Interviewer: The surface this binder covers combines acidic side chains, exposed backbone and a patch of hydrophobic residues. It belongs to a peptidase C39 domain-containing protein from Chryseobacterium.

The target sequence is: MIGKYEYLLSFNFLLNKFVKQHKKAGKIRDYNIPIEDYNFYSFYNILQNDFDIESMVVRLDDWNDIEELSFPAIAFLKINGGIFVLMHDYRDGKVFWESKEYGKQVNTFSLFKKISDQVFLIS

The binder, a nanobody, starts as: QLQLVESGGGLVQAGGSMRLSCAASGSIAIGAVGWHRQAPGKQRELVAAILRTSTAYDDSVKGRFTISRDNTKNTVYLQMNSLKVEDTAVYYCARYRKRPGDPRYWGQGTQVTVSS

Predicted complex (target, then binder):
Amino acid sequence: MIGKYEYLLSFNFLLNKFVKQHKKAGKIRDYNIPIEDYNFYSFYNILQNDFDIESMVVRLDDWNDIEELSFPAIAFLKINGGIFVLMHDYRDGKVFWESKEYGKQVNTFSLFKKISDQVFLIS
Amino acid sequence: QLQLVESGGGLVQAGGSMRLSCAASGSIAIGAVGWHRQAPGKQRELVAAILRTSTAYDDSVKGRFTISRDNTKNTVYLQMNSLKVEDTAVYYCARYRKRPGDPRYWGQGTQVTVSS
Repeated sequence: MIGKYEYLLSFNFLLNKFVKQHKKAGKIRDYNIPIEDYNFYSFYNILQNDFDIESMVVRLDDWNDIEELSFPAIAFLKINGGIFVLMHDYRDGKVFWESKEYGKQVNTFSLFKKISDQVFLIS
Repeated sequence: QLQLVESGGGLVQAGGSMRLSCAASGSIAIGAVGWHRQAPGKQRELVAAILRTSTAYDDSVKGRFTISRDNTKNTVYLQMNSLKVEDTAVYYCARYRKRPGDPRYWGQGTQVTVSS
């Protein structure tokens, strides 16, 4: 589990990069959400309400569906007590992701499957 | 290149059912597809989405709507049951972008009107 203050840095890092990659005009803001709102639906609601970015939270019932994800995507990894990350791409059996905590990372699909909760926010 | 065409909308009484279709054409397979809706004076909102088999639903339609996909027909369906007046909207299908910078493709929409 990341520290009380660190979850806000992580949340805003991901949100700002997600919004920037959708090339939306306007200022990126730093959000102050309570810890109980550190979840996929806070990303969803902010993207819709403040940036007019329509997204969806989807669970992959079949891992082969990873080939059809849109990028960037937000994922949750069951490492270090659970962290959200930004997925940039999936190609050649490898997952490319980034977080505030760990920087840019590349995992094999096999390893990624072991640490992902199979839930993604895509747009 | 990719074209999406919605069909199946119309007028239906509350409690009724309706099935929408989204046919895709062009060189790109369907991929990730969502149904969205826009009621008069409101923001467009996600209703349901499907990848190959995985699905997602807005809470307001869970248990009433079912999204499905027929890969042989390159078509995505939205089965809408137990329709409410609040479901009245123009329904759009969208193919989501694969990578940053890719366009998101939209159909022209089909009107669904639920009368009480």

How should we read the results?

Designer: Every structure and every effect on binding is a computer prediction, with nothing measured. Residues are numbered sequentially along each chain, without an antibody numbering scheme. Each variant is built on and compared with the current lead, initially the starting design.

Interviewer: Could arginine in place of Ser54, in CDR2, cost the binder some of its grip?

Designer: Yes, the predicted grip loosens greatly. Ser54 rests against the target's Leu60 and hydrogen-bonds to its Asp65 and the backbone of its Asp61. The variant has no reliable pose, but I infer that arginine is too long for this niche, despite the acids nearby.

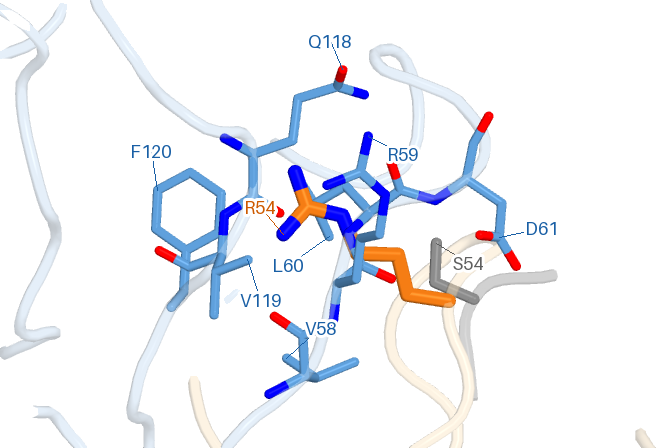
Arginine in place of Ser54, overlaid on the earlier pose near target Leu60 and Asp61, with the old side chain gray, the new one orange and target residues blue. The close-ups each come from a single predicted structure, whose polar contacts are dashed; the text counts only contacts that most of the models share.

Interviewer: Does phenylalanine in place of Ala49, also in CDR2, compromise binding?

Designer: No, it is predicted to roughly match the current lead. Alanine only grazes the target's Met56, whereas the ring packs against its Ile122. The binder's Arg97 gains a hydrogen bond to target Ser70, while its Arg104 loses one to target Ser123. These changes may cancel, and alanine stays.

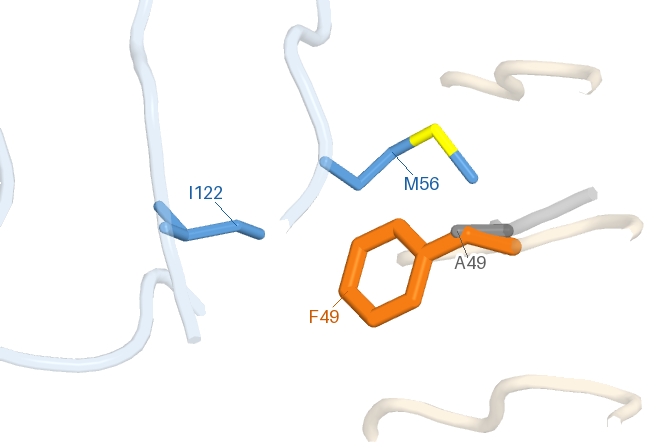
Phenylalanine in place of Ala49, with target Met56 and Ile122.

Interviewer: Is complex formation favoured or disfavoured by tyrosine in place of Arg52?

Designer: Strongly disfavoured, in the prediction. This CDR2 arginine hydrogen-bonds through its backbone to the target's Glu68, and the variant cannot be placed with confidence. Removing a positive charge beside an acidic stretch is a plausible cause.

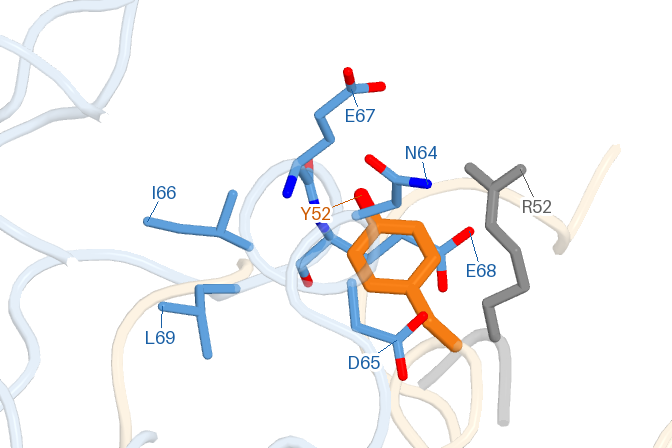
Tyrosine in place of Arg52, overlaid on the earlier pose near target Asp65, Glu67 and Glu68.

Interviewer: Could tryptophan in place of Ala56, together with phenylalanine in place of Pro100, loosen the grip?

Designer: Yes, the modelled grip loosens. Ala56 in CDR2 lies against the target's Val58, and Pro100 in CDR3 against its Gln21, Phe71 and Pro72. The new pose is uncertain. Either ring might crowd a close fit, but their effects cannot be separated.

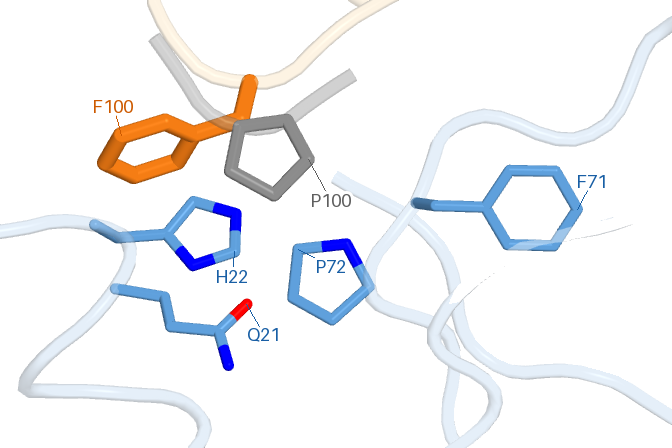
Phenylalanine in place of Pro100, with target Gln21, Phe71 and Pro72.

Interviewer: Does valine in place of Gly31, paired with tyrosine in place of Arg52, compromise binding?

Designer: Yes, predicted binding suffers badly. Gly31 in CDR1 only brushes the target's Glu68, to which Arg52 hydrogen-bonds, and no dependable pose emerges for the variant. Tyrosine alone is already very damaging, so this says little about valine.

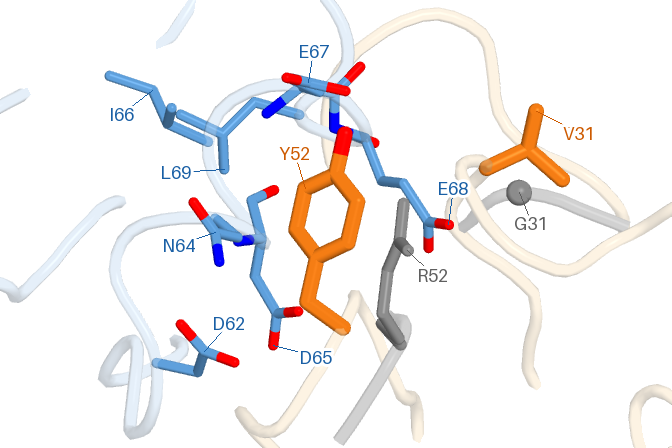
Valine in place of Gly31 and tyrosine in place of Arg52, overlaid on the earlier pose near target Asn64, Asp65 and Glu68.

Interviewer: Does isoleucine in place of Ala32, in CDR1, favour or disfavour the complex?

Designer: It is predicted to favour it, and this becomes the current lead. Alanine scarcely reaches the target's Glu68, while isoleucine packs against Glu68, Leu69, Ser70 and Ile122, probably filling spare room with hydrophobic bulk. Other contacts shift too: the binder's Asp58 gains a hydrogen bond to target Tyr44, and its Arg69 loses a salt bridge to target Glu68.

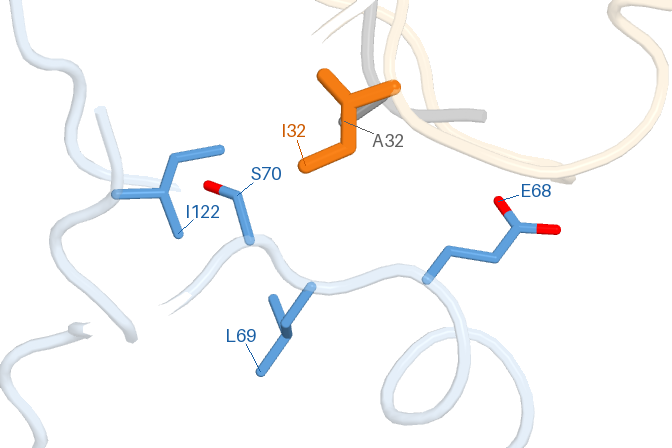
Isoleucine in place of Ala32, with target Glu68, Leu69, Ser70 and Ile122.

Interviewer: With Ile32 carried forward, could glycine in place of Arg52 cost some grip?

Designer: Yes, the computed grip is far looser. In this lead, Arg52 forms salt bridges with the target's Glu67 and Glu68 and hydrogen-bonds to the backbone of its Asn64. Glycine keeps only glancing contact. Together with the tyrosine result, this suggests that the site needs arginine's charge and reach.

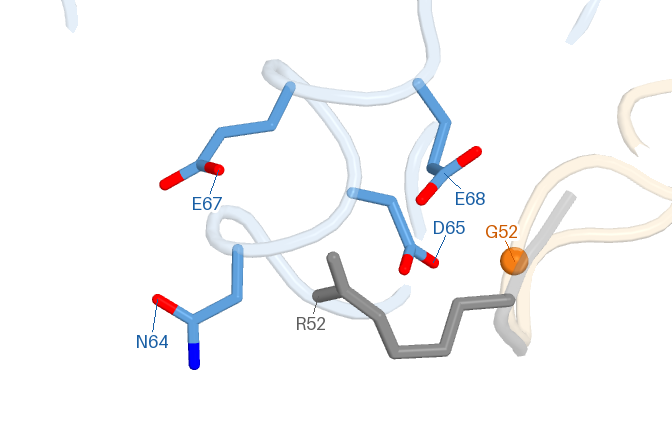
Glycine in place of Arg52, with target Asn64, Glu67 and Glu68.

Interviewer: Does lysine in place of Arg104, in CDR3, compromise binding relative to the current lead?

Designer: Yes, it is predicted to. A hydrogen bond to the backbone of target Ser123 gives way to a salt bridge with target Glu54. The binder's Gln43, Leu46 and Ala56 also lose contacts, which may outweigh both that bridge and new packing on target Met56.

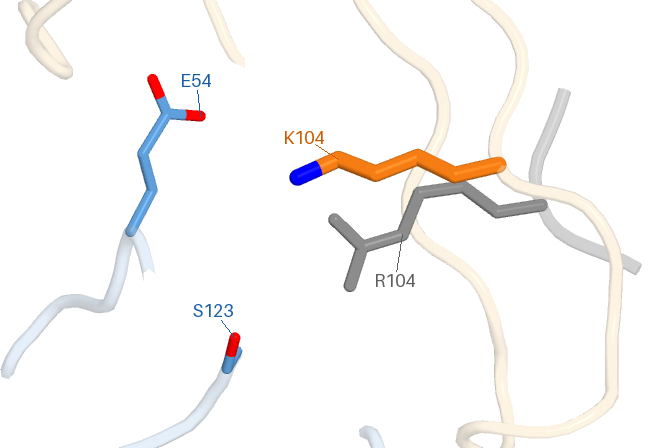
Lysine in place of Arg104, with target Glu54 and Ser123.

Interviewer: Is complex formation favoured or disfavoured by serine in place of Ile30, in CDR1?

Designer: Favoured, by the prediction, so Ser30 joins Ile32 in the current lead. Ile30 presses against the target's Glu68, which serine hardly meets. The binder's Ile32 also comes off Glu68, and its Arg99 gains packing against target Asp89. A small polar residue may be a better neighbour for a carboxylate, though the contacts alone do not explain the gain.

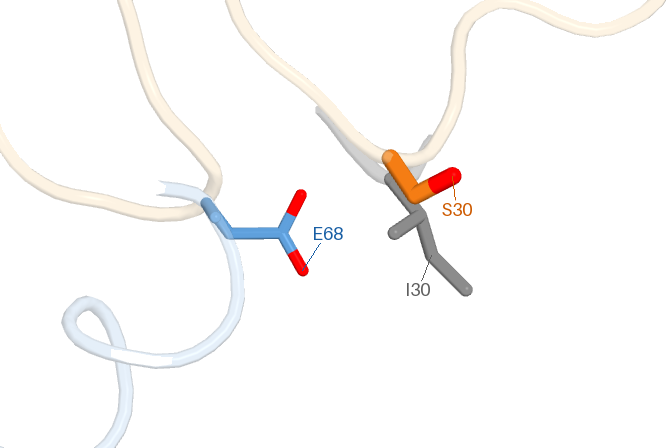
Serine in place of Ile30, with target Glu68.

Interviewer: Could leucine in place of Gly31 weaken the binder's hold?

Designer: Yes, the predicted hold weakens sharply. The backbone of Gly31 now hydrogen-bonds to the target's Glu68, and the variant has no trustworthy pose. The loop may need glycine's small size or flexibility to come so close.

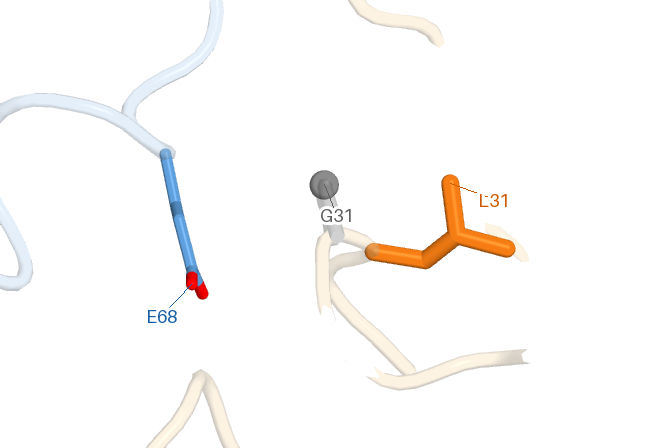
Leucine in place of Gly31, with target Glu68.

Interviewer: Does tyrosine in place of Leu51, in CDR2, compromise binding?

Designer: Yes, severely, according to the prediction. Leucine nestles against the target's Asp65 and Glu68. With tyrosine the pose is unresolved, so I can only suggest that a rigid ring fits this space poorly.

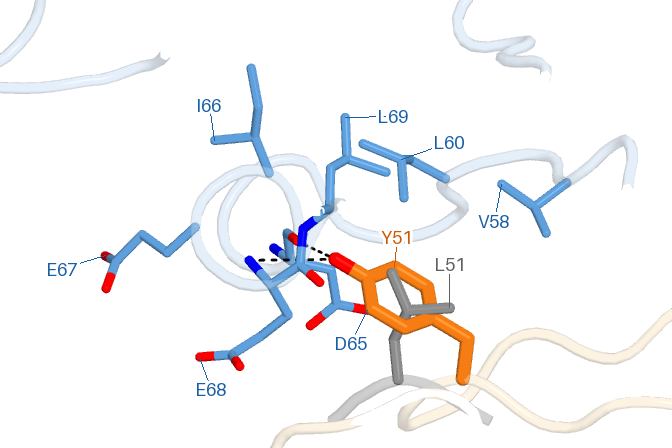
Tyrosine in place of Leu51, with target Val58, Asp65 and Glu68.

Interviewer: Is the complex favoured or disfavoured by tryptophan in place of Leu51 plus lysine in place of Arg99?

Designer: Heavily disfavoured, as modelled. Tryptophan reaches the target's Val58, Leu60, Leu69 and Ile122, but the binder's Gly31 loses its hydrogen bond and its Ile32 loses some packing. In CDR3, Lys99 lacks arginine's salt bridge to target Asp89. A bulky ring may displace its neighbours, consistent with the tyrosine result, though this pair alone cannot assign blame.

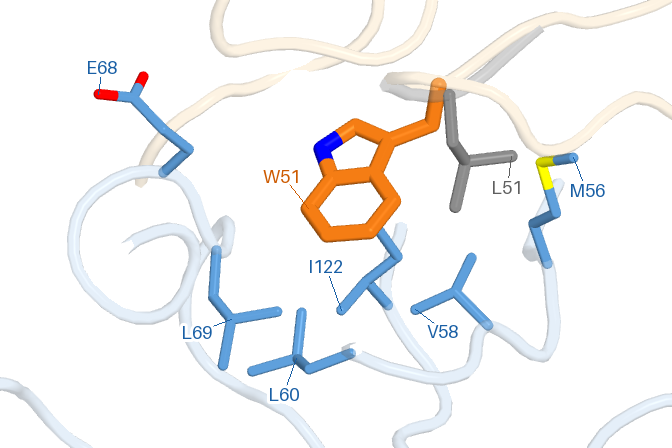
Tryptophan in place of Leu51, with the old binder overlaid on the new pose near target Val58, Leu60, Leu69 and Ile122.

Interviewer: Could phenylalanine in place of Tyr57, with tryptophan in place of Lys98, cost some grip?

Designer: Yes, a great deal of the predicted grip. Lys98 in CDR3 hydrogen-bonds to the backbone of target Glu67 and pairs backbone to backbone with target Phe71, whereas tryptophan merely skims that stretch. Binder position 57 in CDR2 just grazes target Met56 either way. Losing lysine therefore seems the likelier cause, though neither replacement appears alone.

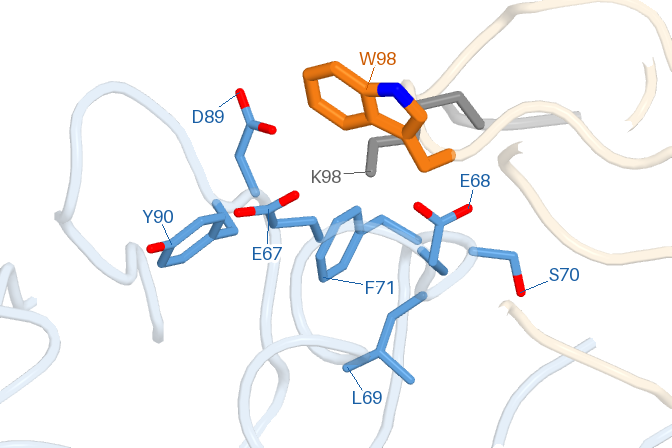
Tryptophan in place of Lys98, with target Glu67, Ser70 and Phe71.

Interviewer: Does glutamate in place of Arg104 compromise binding?

Designer: Yes, computed binding is weaker. Glutamate gives up arginine's hydrogen bond to the backbone of target Ser123 and finds no lasting partner on the target. The binder's Arg97 also loses its bond to target Ser70, and a new one from its Gln43 to target Asp52 apparently fails to compensate.

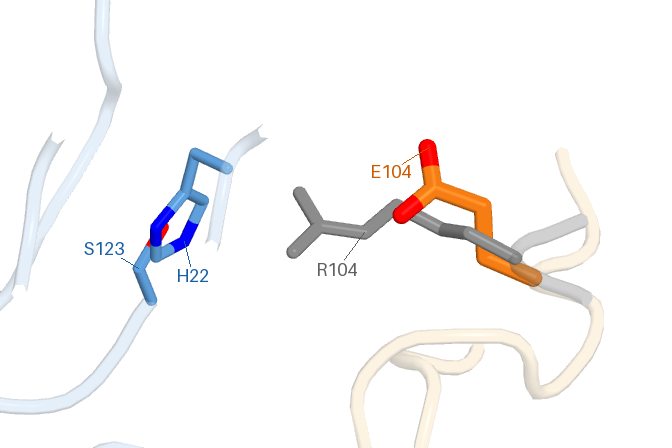
Glutamate in place of Arg104, with target His22 and Ser123.

Interviewer: Is complex formation favoured or disfavoured by lysine in place of Tyr96 together with glutamate in place of Arg104?

Designer: Favoured, in the prediction, and both CDR3 replacements enter the current lead. Tyr96 packs against the target's Ser123, which lysine scarcely reaches, and Glu104 still has no stable target contact. Binder Gln43 gains a hydrogen bond to target Gln48, while binder Arg97 again loses its bond, so the contacts explain little. Since Glu104 alone does harm, Lys96 makes the difference in this setting. The opposite charges might stabilise the loop, but that is an inference, and Lys96 alone is untested.

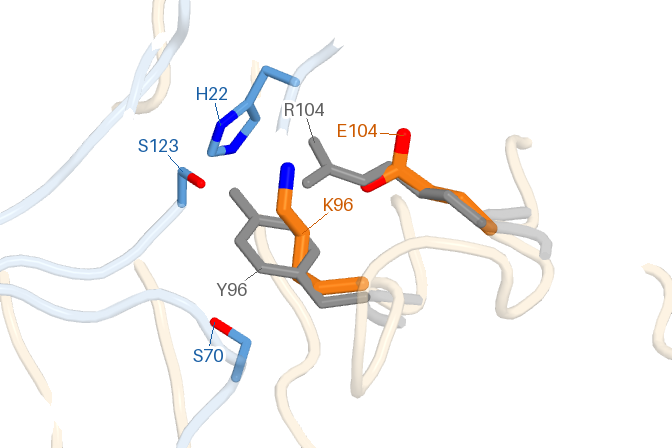
Lysine in place of Tyr96 and glutamate in place of Arg104, with target His22, Ser70 and Ser123.

Interviewer: Could valine in place of Thr55, in CDR2, loosen the grip?

Designer: No, the expected grip stays about as before. These similarly shaped side chains both make only marginal contact with the target's Asp61, so the hydroxyl seems to contribute little. Threonine stays.

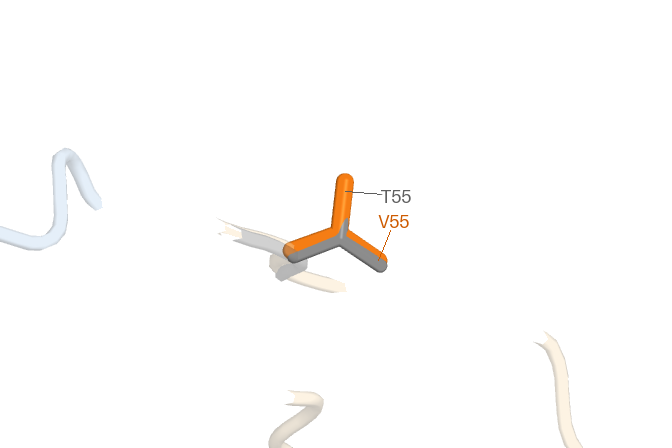
Valine in place of Thr55, with no target residue close enough to be drawn.

Interviewer: Does lysine in place of Arg99, on its own, compromise binding?

Designer: No, predicted binding about matches the current lead, which keeps arginine. Lysine preserves the salt bridge to the target's Asp89 and adds packing against its Phe71. Either positive residue seems to serve, which points to Trp51 as the trouble in the earlier pair, although the lead has since changed.

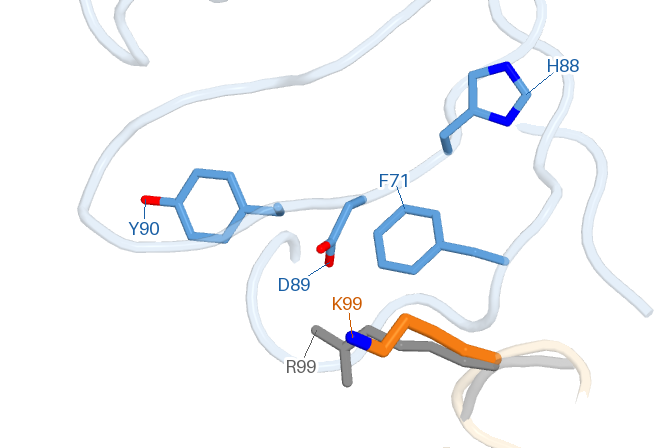
Lysine in place of Arg99, with target Phe71 and Asp89.

Interviewer: Which design is best overall?

Designer: The one with serine in place of Ile30, isoleucine in place of Ala32, lysine in place of Tyr96 and glutamate in place of Arg104. It is predicted to bind far better than the starting design, with a confidently modelled interface.

Its sequence is: QLQLVESGGGLVQAGGSMRLSCAASGSIASGIVGWHRQAPGKQRELVAAILRTSTAYDDSVKGRFTISRDNTKNTVYLQMNSLKVEDTAVYYCARKRKRPGDPEYWGQGTQVTVSS

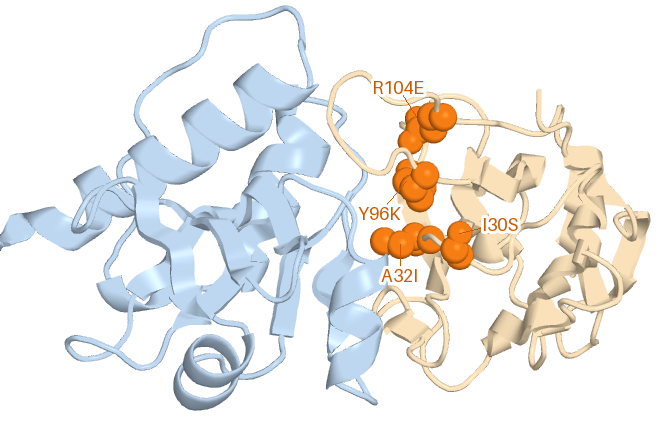
The whole final complex, with the target pale blue, the binder pale orange and the side chains that differ from the start as orange spheres.

Interviewer: What does this target want from a binder?

Designer: In CDR1, the predictions favour a small polar residue at 30, glycine at 31, and isoleucine at 32 to meet the target's Leu69 and Ile122. In CDR2, they favour Leu51 and Arg52 against the acidic stretch around target Glu68, with the small hydroxyl-bearing Thr53 and Ser54 bonding to target Asp65.

In CDR3, they favour Lys98 against the target's exposed backbone, a positive charge at 99 for target Asp89, and Lys96 and Glu104 as a pair. The binder's framework also carries the modelled interface, with His36, Gln43, Arg44 and Leu46 covering the target's Gln48 and Glu54 to Met56, though no variant probes those positions.

The predictions argue against rings at binder position 51, bulk at 31 or 54, removing Arg52, changing Arg104 alone and, less certainly, replacing Lys98. They favour adding hydrophobic bulk where there is room for it, while leaving the close polar contacts intact.